The target is a DUF2384 domain-containing protein from a Gammaproteobacteria bacterium.

Target sequence: MVGYQDVLALLGGRAAVGKGVKTVADLDAAVSAGLPRAALDHVVEYAAPPAERAKLRNRVVPRASYQRRRRLSAAHSAATERLARVAAMARWVWEDDQKARQFLWRTHPELGGRRPIDVALTELGAREVEEILARGIHGLPV

Starting minibinder sequence: DESEEEREREWRYLRQLAEYLKRKLPDSKAARKFRRLFLQFRFGPDEEREEIFKELMELYRELEKQ

Modelled complex:
Amino acid sequence: MVGYQDVLALLGGRAAVGKGVKTVADLDAAVSAGLPRAALDHVVEYAAPPAERAKLRNRVVPRASYQRRRRLSAAHSAATERLARVAAMARWVWEDDQKARQFLWRTHPELGGRRPIDVALTELGAREVEEILARGIHGLPV
Amino acid sequence: DESEEEREREWRYLRQLAEYLKRKLPDSKAARKFRRLFLQFRFGPDEEREEIFKELMELYRELEKQ
Repeated sequence: MVGYQDVLALLGGRAAVGKGVKTVADLDAAVSAGLPRAALDHVVEYAAPPAERAKLRNRVVPRASYQRRRRLSAAHSAATERLARVAAMARWVWEDDQKARQFLWRTHPELGGRRPIDVALTELGAREVEEILARGIHGLPV
Repeated sequence: DESEEEREREWRYLRQLAEYLKRKLPDSKAARKFRRLFLQFRFGPDEEREEIFKELMELYRELEKQ
């Protein structure tokens, strides 16, 4: 399925996150220590069409905080990683970037008519999106 | 709605096949592809559903030969 390397790629790879990231534990430590704001730029560039990128970025990190700092807080880094993880799952399922974005930006009855991109902005919401994909694989009721 | 009931029957059938293939061929790249296509069938646009269903059934037939 999706591994830490898929998430790392969407965060901008080792070039953006740190050359020492070689395991899931390394990625977790990097998120806890604070990701560079460029990692958020990379995720947003993948997950959103050009016209929506600034708005999505500002929903993850307030504009003033983003402009003032080159490194994200631990909380904003965790939110960035969650968004990257949801996007990585969509990428894995569709193997086509435009189709993966289509999933993220459409409404789904399984999410109560909400869009995955909106739902994924919270910890519980990101889990919900991941679960509907995983549940569909494992045959659990939706 | 009759088409909604038919879609639910198709979804349940494909889910059973996906579960069967996961048990029978847990590490198979083809079984992973079946699972991926199943998700595309479930969560993708309606206009692609028929073609994805045909691809799923072709892939299942090939896997049964193994």

All structures and binding outcomes described here are computed predictions, not measurements.

Problem: What happens when the binder has arginine in place of Gln40 and leucine in place of Met57?

Solution: Predicted affinity hardly changes, so the starting design remains the running best. On helix 2, Arg40 keeps glutamine's hydrogen bond to the backbone of target Val93 and adds a salt bridge to target Glu95. Contacts lost by binder Arg15 and Lys22 may offset this. Position 57, on helix 3, makes no lasting contact either way.

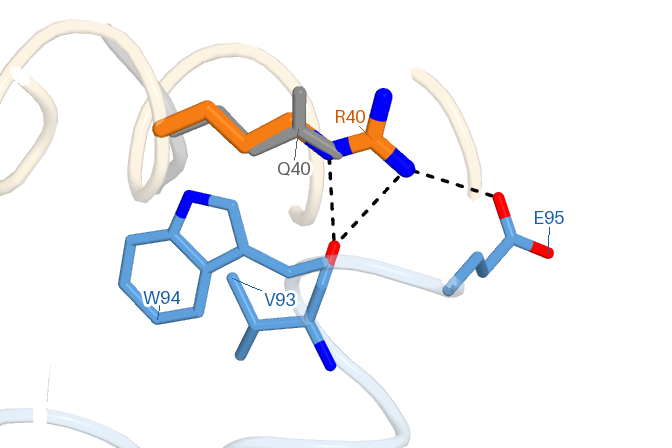
Arginine (orange) in place of Gln40 (gray), with target Val93, Trp94 and Glu95 (blue). The close-ups each come from a single predicted structure, whose polar contacts are dashed; the text counts only contacts that most of the models share.

Problem: What does isoleucine in place of Arg32 do on helix 2?

Solution: It is predicted to improve binding and joins the running best. Arginine has no stable partner, whereas isoleucine rests against target Trp92, probably burying some of that ring's nonpolar surface.

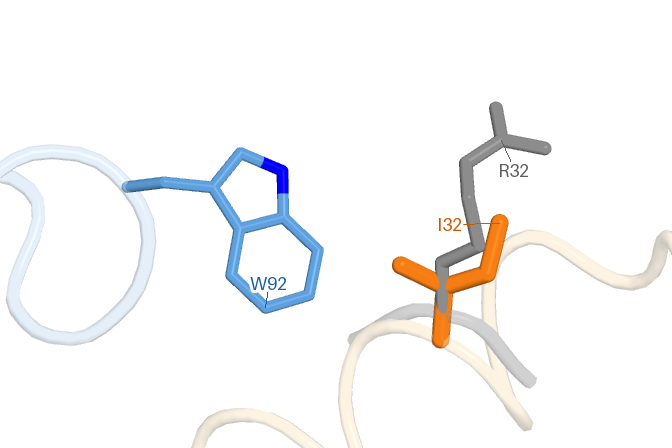
Isoleucine in place of Arg32, with target Trp92.

Problem: How does the binder fare with methionine in place of Gln40 and tyrosine in place of Phe43?

Solution: Predicted affinity decreases sharply, and both are dropped. In the running best, Gln40 bonds to the target backbone, while Phe43, also on helix 2, nestles among target Trp94, Phe103, Ile132 and Leu133. The variant cannot be placed reliably, so the loss of the amide, the added hydroxyl or both could be responsible.

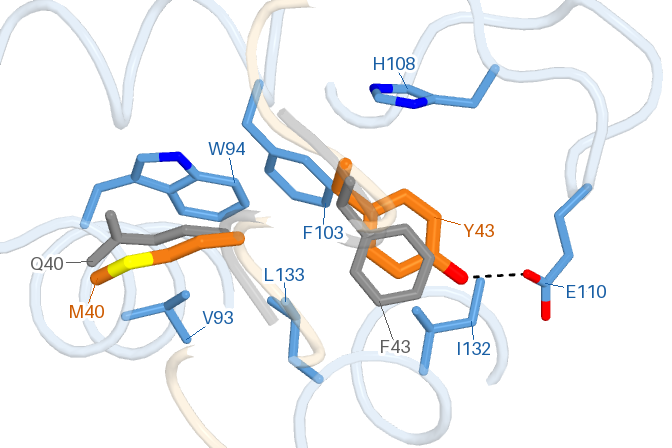
Tyrosine in place of Phe43 and methionine in place of Gln40, with target Val93, Trp94 and Phe103.

Problem: What follows from aspartate in place of Gly44, in the loop after helix 2?

Solution: This step is predicted to impair binding and is discarded. Glycine only grazes target Trp94, while aspartate hydrogen-bonds to it, so the contacts do not explain the result. The loop may need glycine's backbone freedom.

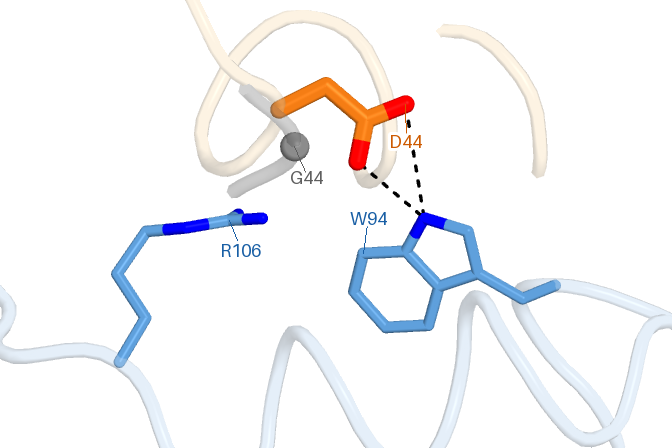
Aspartate in place of Gly44, with target Trp94 and Arg106.

Problem: What about alanine in place of Phe43 and lysine in place of Pro45?

Solution: The pair is predicted to be very harmful and is set aside. No dependable bound structure emerges. Loop residue Pro45 only brushes target Gln102 and Arg106, so removing the well-surrounded Phe43 ring seems the likelier cause, though neither replacement is tested alone.

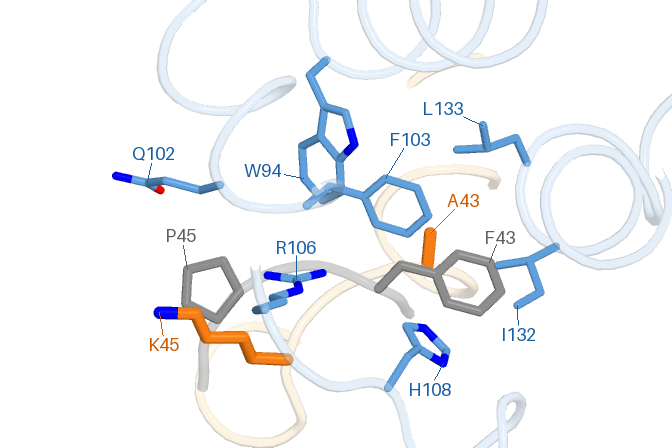
Alanine in place of Phe43 and lysine in place of Pro45, with target Trp94, Phe103 and Arg106.

Problem: How does helix 2 respond to threonine in place of Arg36, lysine in place of Leu39 and alanine in place of Phe43?

Solution: Predicted affinity decreases steeply, and none is kept. Arg36 ordinarily pairs with target Glu95, and Leu39 lies against target Val93 and Leu133. The new arrangement is uncertain, but the step plausibly removes a salt bridge and the aromatic anchor while bringing charge to a nonpolar patch.

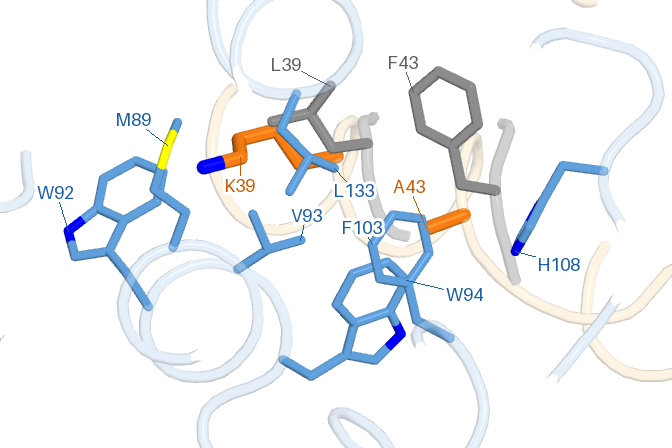
Alanine in place of Phe43 and lysine in place of Leu39, overlaid on the earlier design's pose, with target Val93, Trp94 and Leu133.

Problem: What is the effect of alanine in place of Phe38 on helix 2?

Solution: It is predicted to be harmless, but is not adopted. The ring's contact with target Gly136 gives way to a faint one with target Ile137, which binder Arg35 now also meets. This ring appears dispensable.

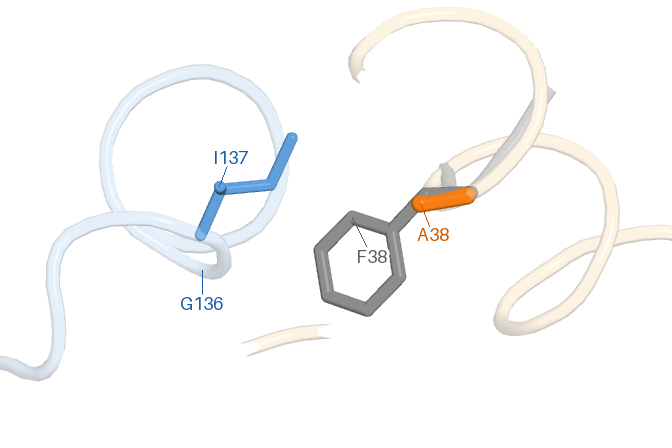
Alanine in place of Phe38, with target Gly136 and Ile137.

Problem: What comes of glutamate in place of Gln40, phenylalanine in place of Arg42 and aspartate in place of Glu48?

Solution: Together they are predicted to impair binding severely, and the running best stands. With no trustworthy complex to inspect, chemistry offers only suggestions: phenylalanine cannot reproduce Arg42's salt bridge to target Glu110, and glutamate cannot donate Gln40's hydrogen bond. Glu48, on helix 3, has little contact to lose.

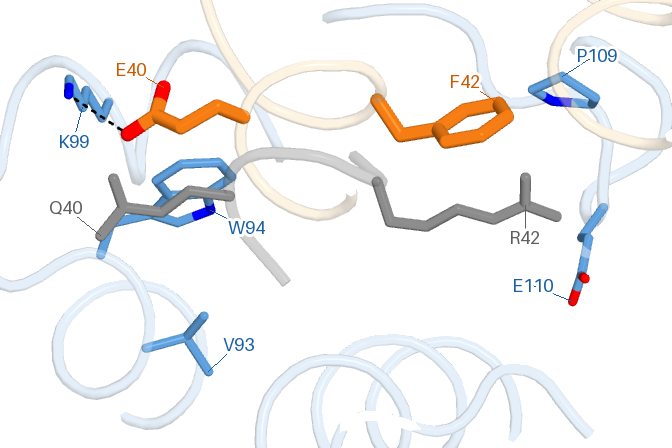
Glutamate in place of Gln40 and phenylalanine in place of Arg42, with target Val93, Trp94 and Glu110.

Problem: What happens with tryptophan in place of Phe38, glycine in place of Leu39 and leucine in place of Glu48?

Solution: Predicted affinity decreases greatly, so all are dropped. The binder's placement becomes unclear. Glycine would give up leucine's fit against target Val93 and Leu133 and could loosen helix 2, although the other replacements may contribute.

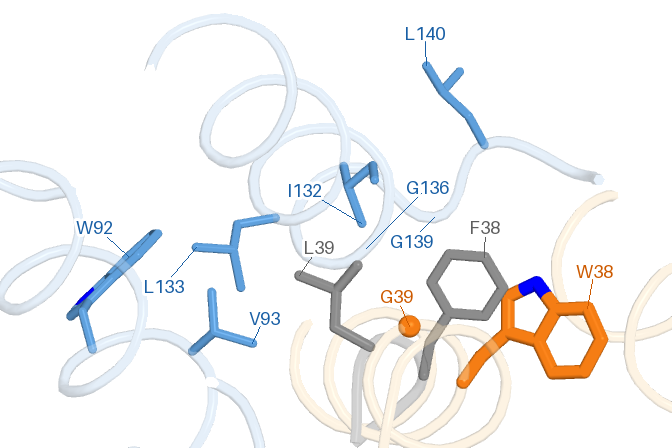
Glycine in place of Leu39 and tryptophan in place of Phe38, with target Val93, Leu133 and Gly136.

Problem: What does lysine in place of Ser28 do in the loop before helix 2?

Solution: Predicted affinity stays level, and serine remains. Neither side chain holds a target contact, and new contacts elsewhere, including binder Ala18 and Phe38 against target Leu140, bring no evident benefit.

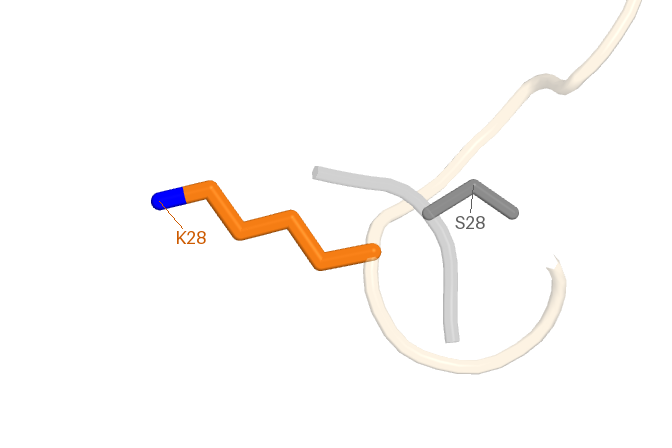
Lysine in place of Ser28, with no target residue near enough to show.

Problem: How do valine in place of Arg35, methionine in place of Arg36 and methionine in place of Glu48 fare?

Solution: They are predicted to be very harmful and are left behind. In the running best, Arg35 hydrogen-bonds to the backbone of target Ala134, and Arg36 to that of target Trp92 while pairing with target Glu95. Nonpolar side chains can make none of these links, which may be why no convincing complex emerges.

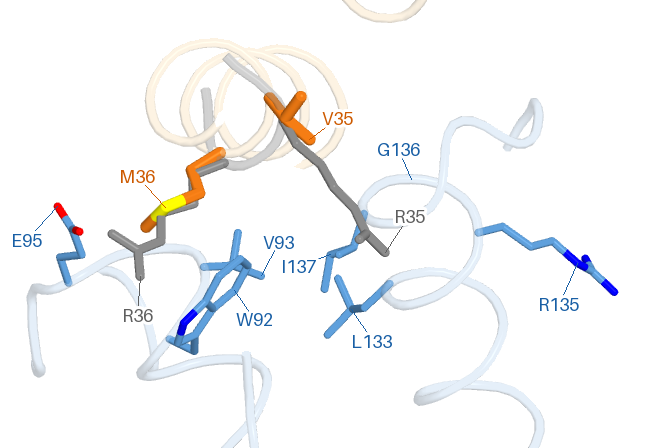
Methionine in place of Arg36 and valine in place of Arg35, with target Trp92, Glu95 and Ile137.

Problem: What results from methionine in place of Ile32, tyrosine in place of Phe43 and glutamine in place of Glu47?

Solution: Predicted affinity decreases, and the running best holds. Met32 still meets target Trp92, and position 47 on helix 3 remains unengaged. Tyr43 gains a backbone hydrogen bond to target Arg106 but loses touch with target Leu133, while binder Arg36 loses its bond to target Trp92. Tyrosine may fit less well, but its effect is not isolated.

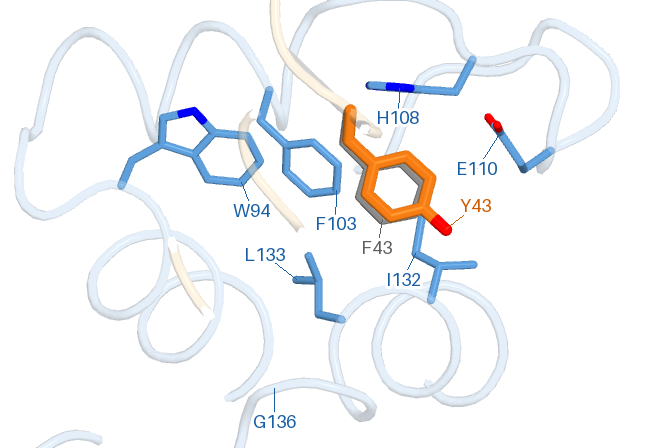
Tyrosine in place of Phe43, with target Trp94, Phe103, Ile132 and Leu133.

Problem: What about histidine in place of Trp11 and lysine in place of Arg36?

Solution: The pair is predicted to be helpful, and both enter the running best. On helix 1, His11 gives up tryptophan's contact with target Gly136. Lys36 preserves the backbone bond to target Trp92 and the salt bridge to target Glu95, which now also pairs with binder Lys33. That extra charge pairing may explain the gain, though neither replacement can be credited alone.

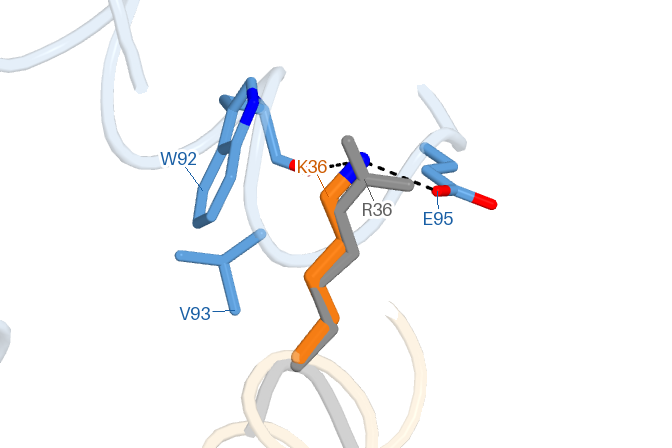
Lysine in place of Arg36, with target Trp92, Val93 and Glu95.

Problem: How does the binder respond to glycine in place of Arg35 and lysine in place of Arg42?

Solution: This step is predicted to be harmless, though it is not carried forward. Position 35 loses its contact with target Ile137, and Lys42 touches target Glu110 without the former salt bridge. Neither arginine seems essential.

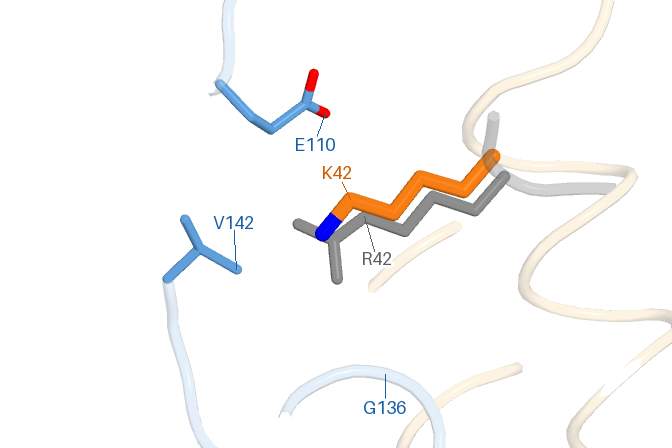
Lysine in place of Arg42, with target Glu110, Gly136 and Val142.

Problem: What do glutamine in place of Leu39 and valine in place of Gln40 do?

Solution: They are predicted to impair binding greatly and are discarded. The complex cannot be modelled with confidence. Both positions may be mismatched, since a polar amide would face nonpolar target Val93 and Leu133, while valine cannot supply Gln40's hydrogen bond.

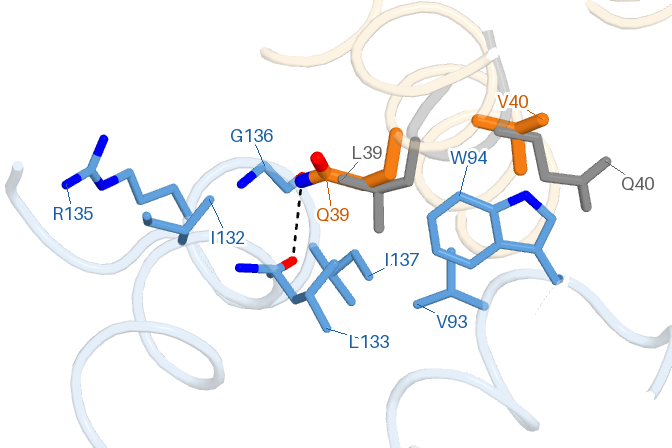
Glutamine in place of Leu39 and valine in place of Gln40, with target Val93, Trp94 and Leu133.

Problem: What follows from lysine in place of Arg15, glutamate in place of Ile32 and phenylalanine in place of Pro45?

Solution: Predicted affinity decreases sharply, and none is retained. Position 15 on helix 1 stays unengaged, Phe45 leans more fully on target Gln102 and Arg106, and Glu32 still reaches target Trp92. However, binder Lys33 loses its salt bridge and Lys36 its backbone bond. Perhaps the new negative charge suits the ring poorly and distracts these lysines.

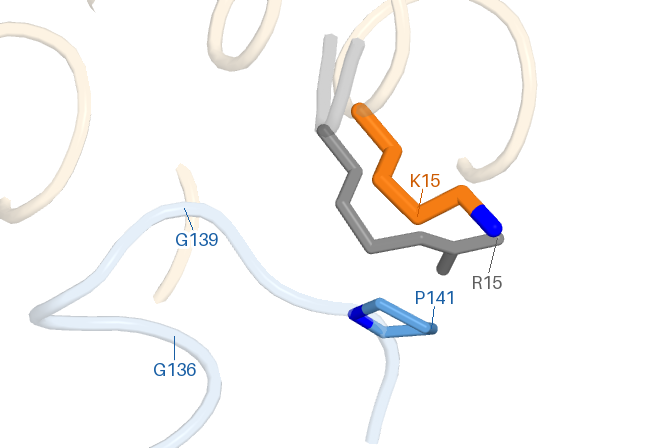
Lysine in place of Arg15, with target Gly136, Gly139 and Pro141.

Problem: What is the effect of serine in place of Asp1 and alanine in place of Glu19?

Solution: Predicted binding is essentially unchanged, and the running best stays. The binder's first residue has no stable partner either way. On helix 1, position 19 merely trades glancing contacts with target Ile137 and His138 for one with target Gly139.

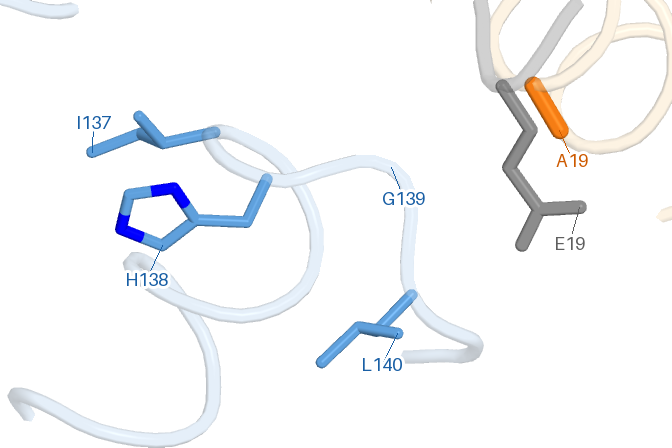
Alanine in place of Glu19, with target Ile137, His138 and Gly139.

Problem: How do arginine in place of Glu19, tyrosine in place of Phe38 and arginine in place of Glu48 fare?

Solution: The combination is predicted to be harmful and is dropped. Arg19 settles against target Ile137 and His138, and position 38 shifts from target Gly136 to Ile137. Glu48 forms a salt bridge with target Lys99 in the running best, whereas Arg48 brings two positive charges together. That repulsion may outweigh the added packing.

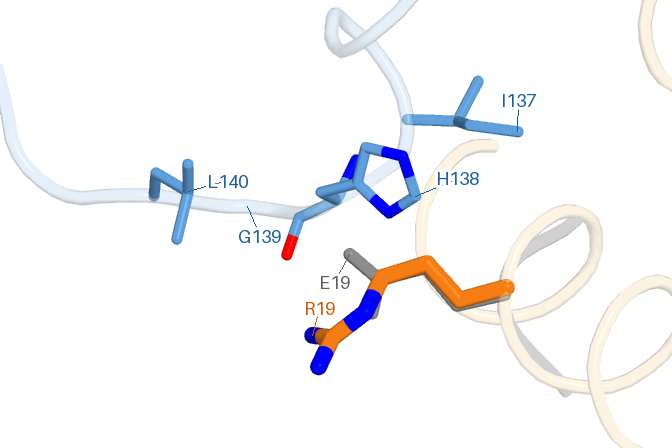
Arginine in place of Glu19, with target Ile137 and His138.

Problem: What comes of glycine in place of Pro26, lysine in place of Ser28 and aspartate in place of Glu48?

Solution: Predicted affinity increases, and all three join the running best. Loop positions 26 and 28 remain unengaged, and the shorter Asp48 loses the salt bridge to target Lys99, so their own contacts do not explain the gain. The helices may settle differently, since binder Lys22 gains contact with target His138, Arg35 bonds to the backbone of target Ile137, and Lys36 reaches target Val93.

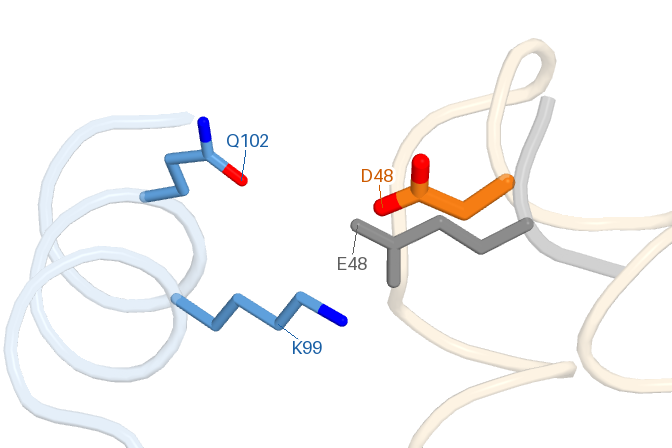
Aspartate in place of Glu48, with target Lys99 and Gln102.

The overall best design carries His11, Gly26, Lys28, Ile32, Lys36 and Asp48. It is predicted to bind far better than the start, with a confidently modelled interface.

Final sequence: DESEEEREREHRYLRQLAEYLKRKLGDKKAAIKFRKLFLQFRFGPDEDREEIFKELMELYRELEKQ

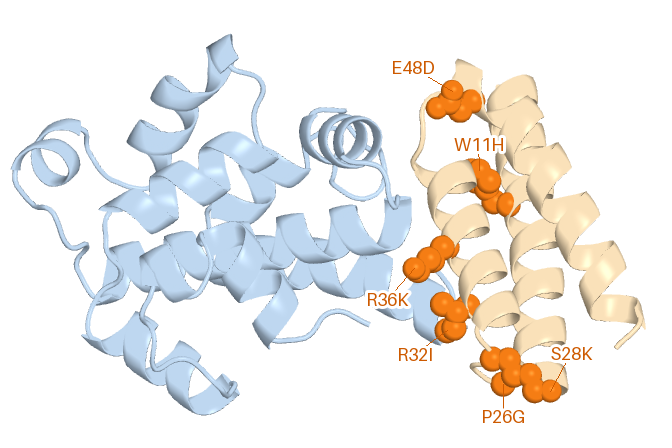
The final complex, with the target pale blue, the binder pale orange and side chains that differ from the start as orange spheres.

The predictions favor a binder whose second helix carries the interface. Its nonpolar side chains are Phe43 among target Trp94, Phe103 and Ile132, Leu39 against target Val93 and Leu133, and Ile32 on target Trp92, the only gain traced to a single replacement. Alongside them, the models prefer glutamine at binder position 40, bonding to the backbone of target Val93, and a positive side chain such as lysine at 36, pairing with target Glu95. Binder Arg35, Phe38 and Arg42 appear more forgiving.

The predictions argue against small or polar side chains at binder positions 39 and 43, losing the hydrogen-bond donor at 40 or the charge at 36, and placing negative charge at 32 or positive charge at 48, although these lessons all come from combined replacements. They also favor glycine over aspartate at 44, where added contacts come with lower predicted affinity.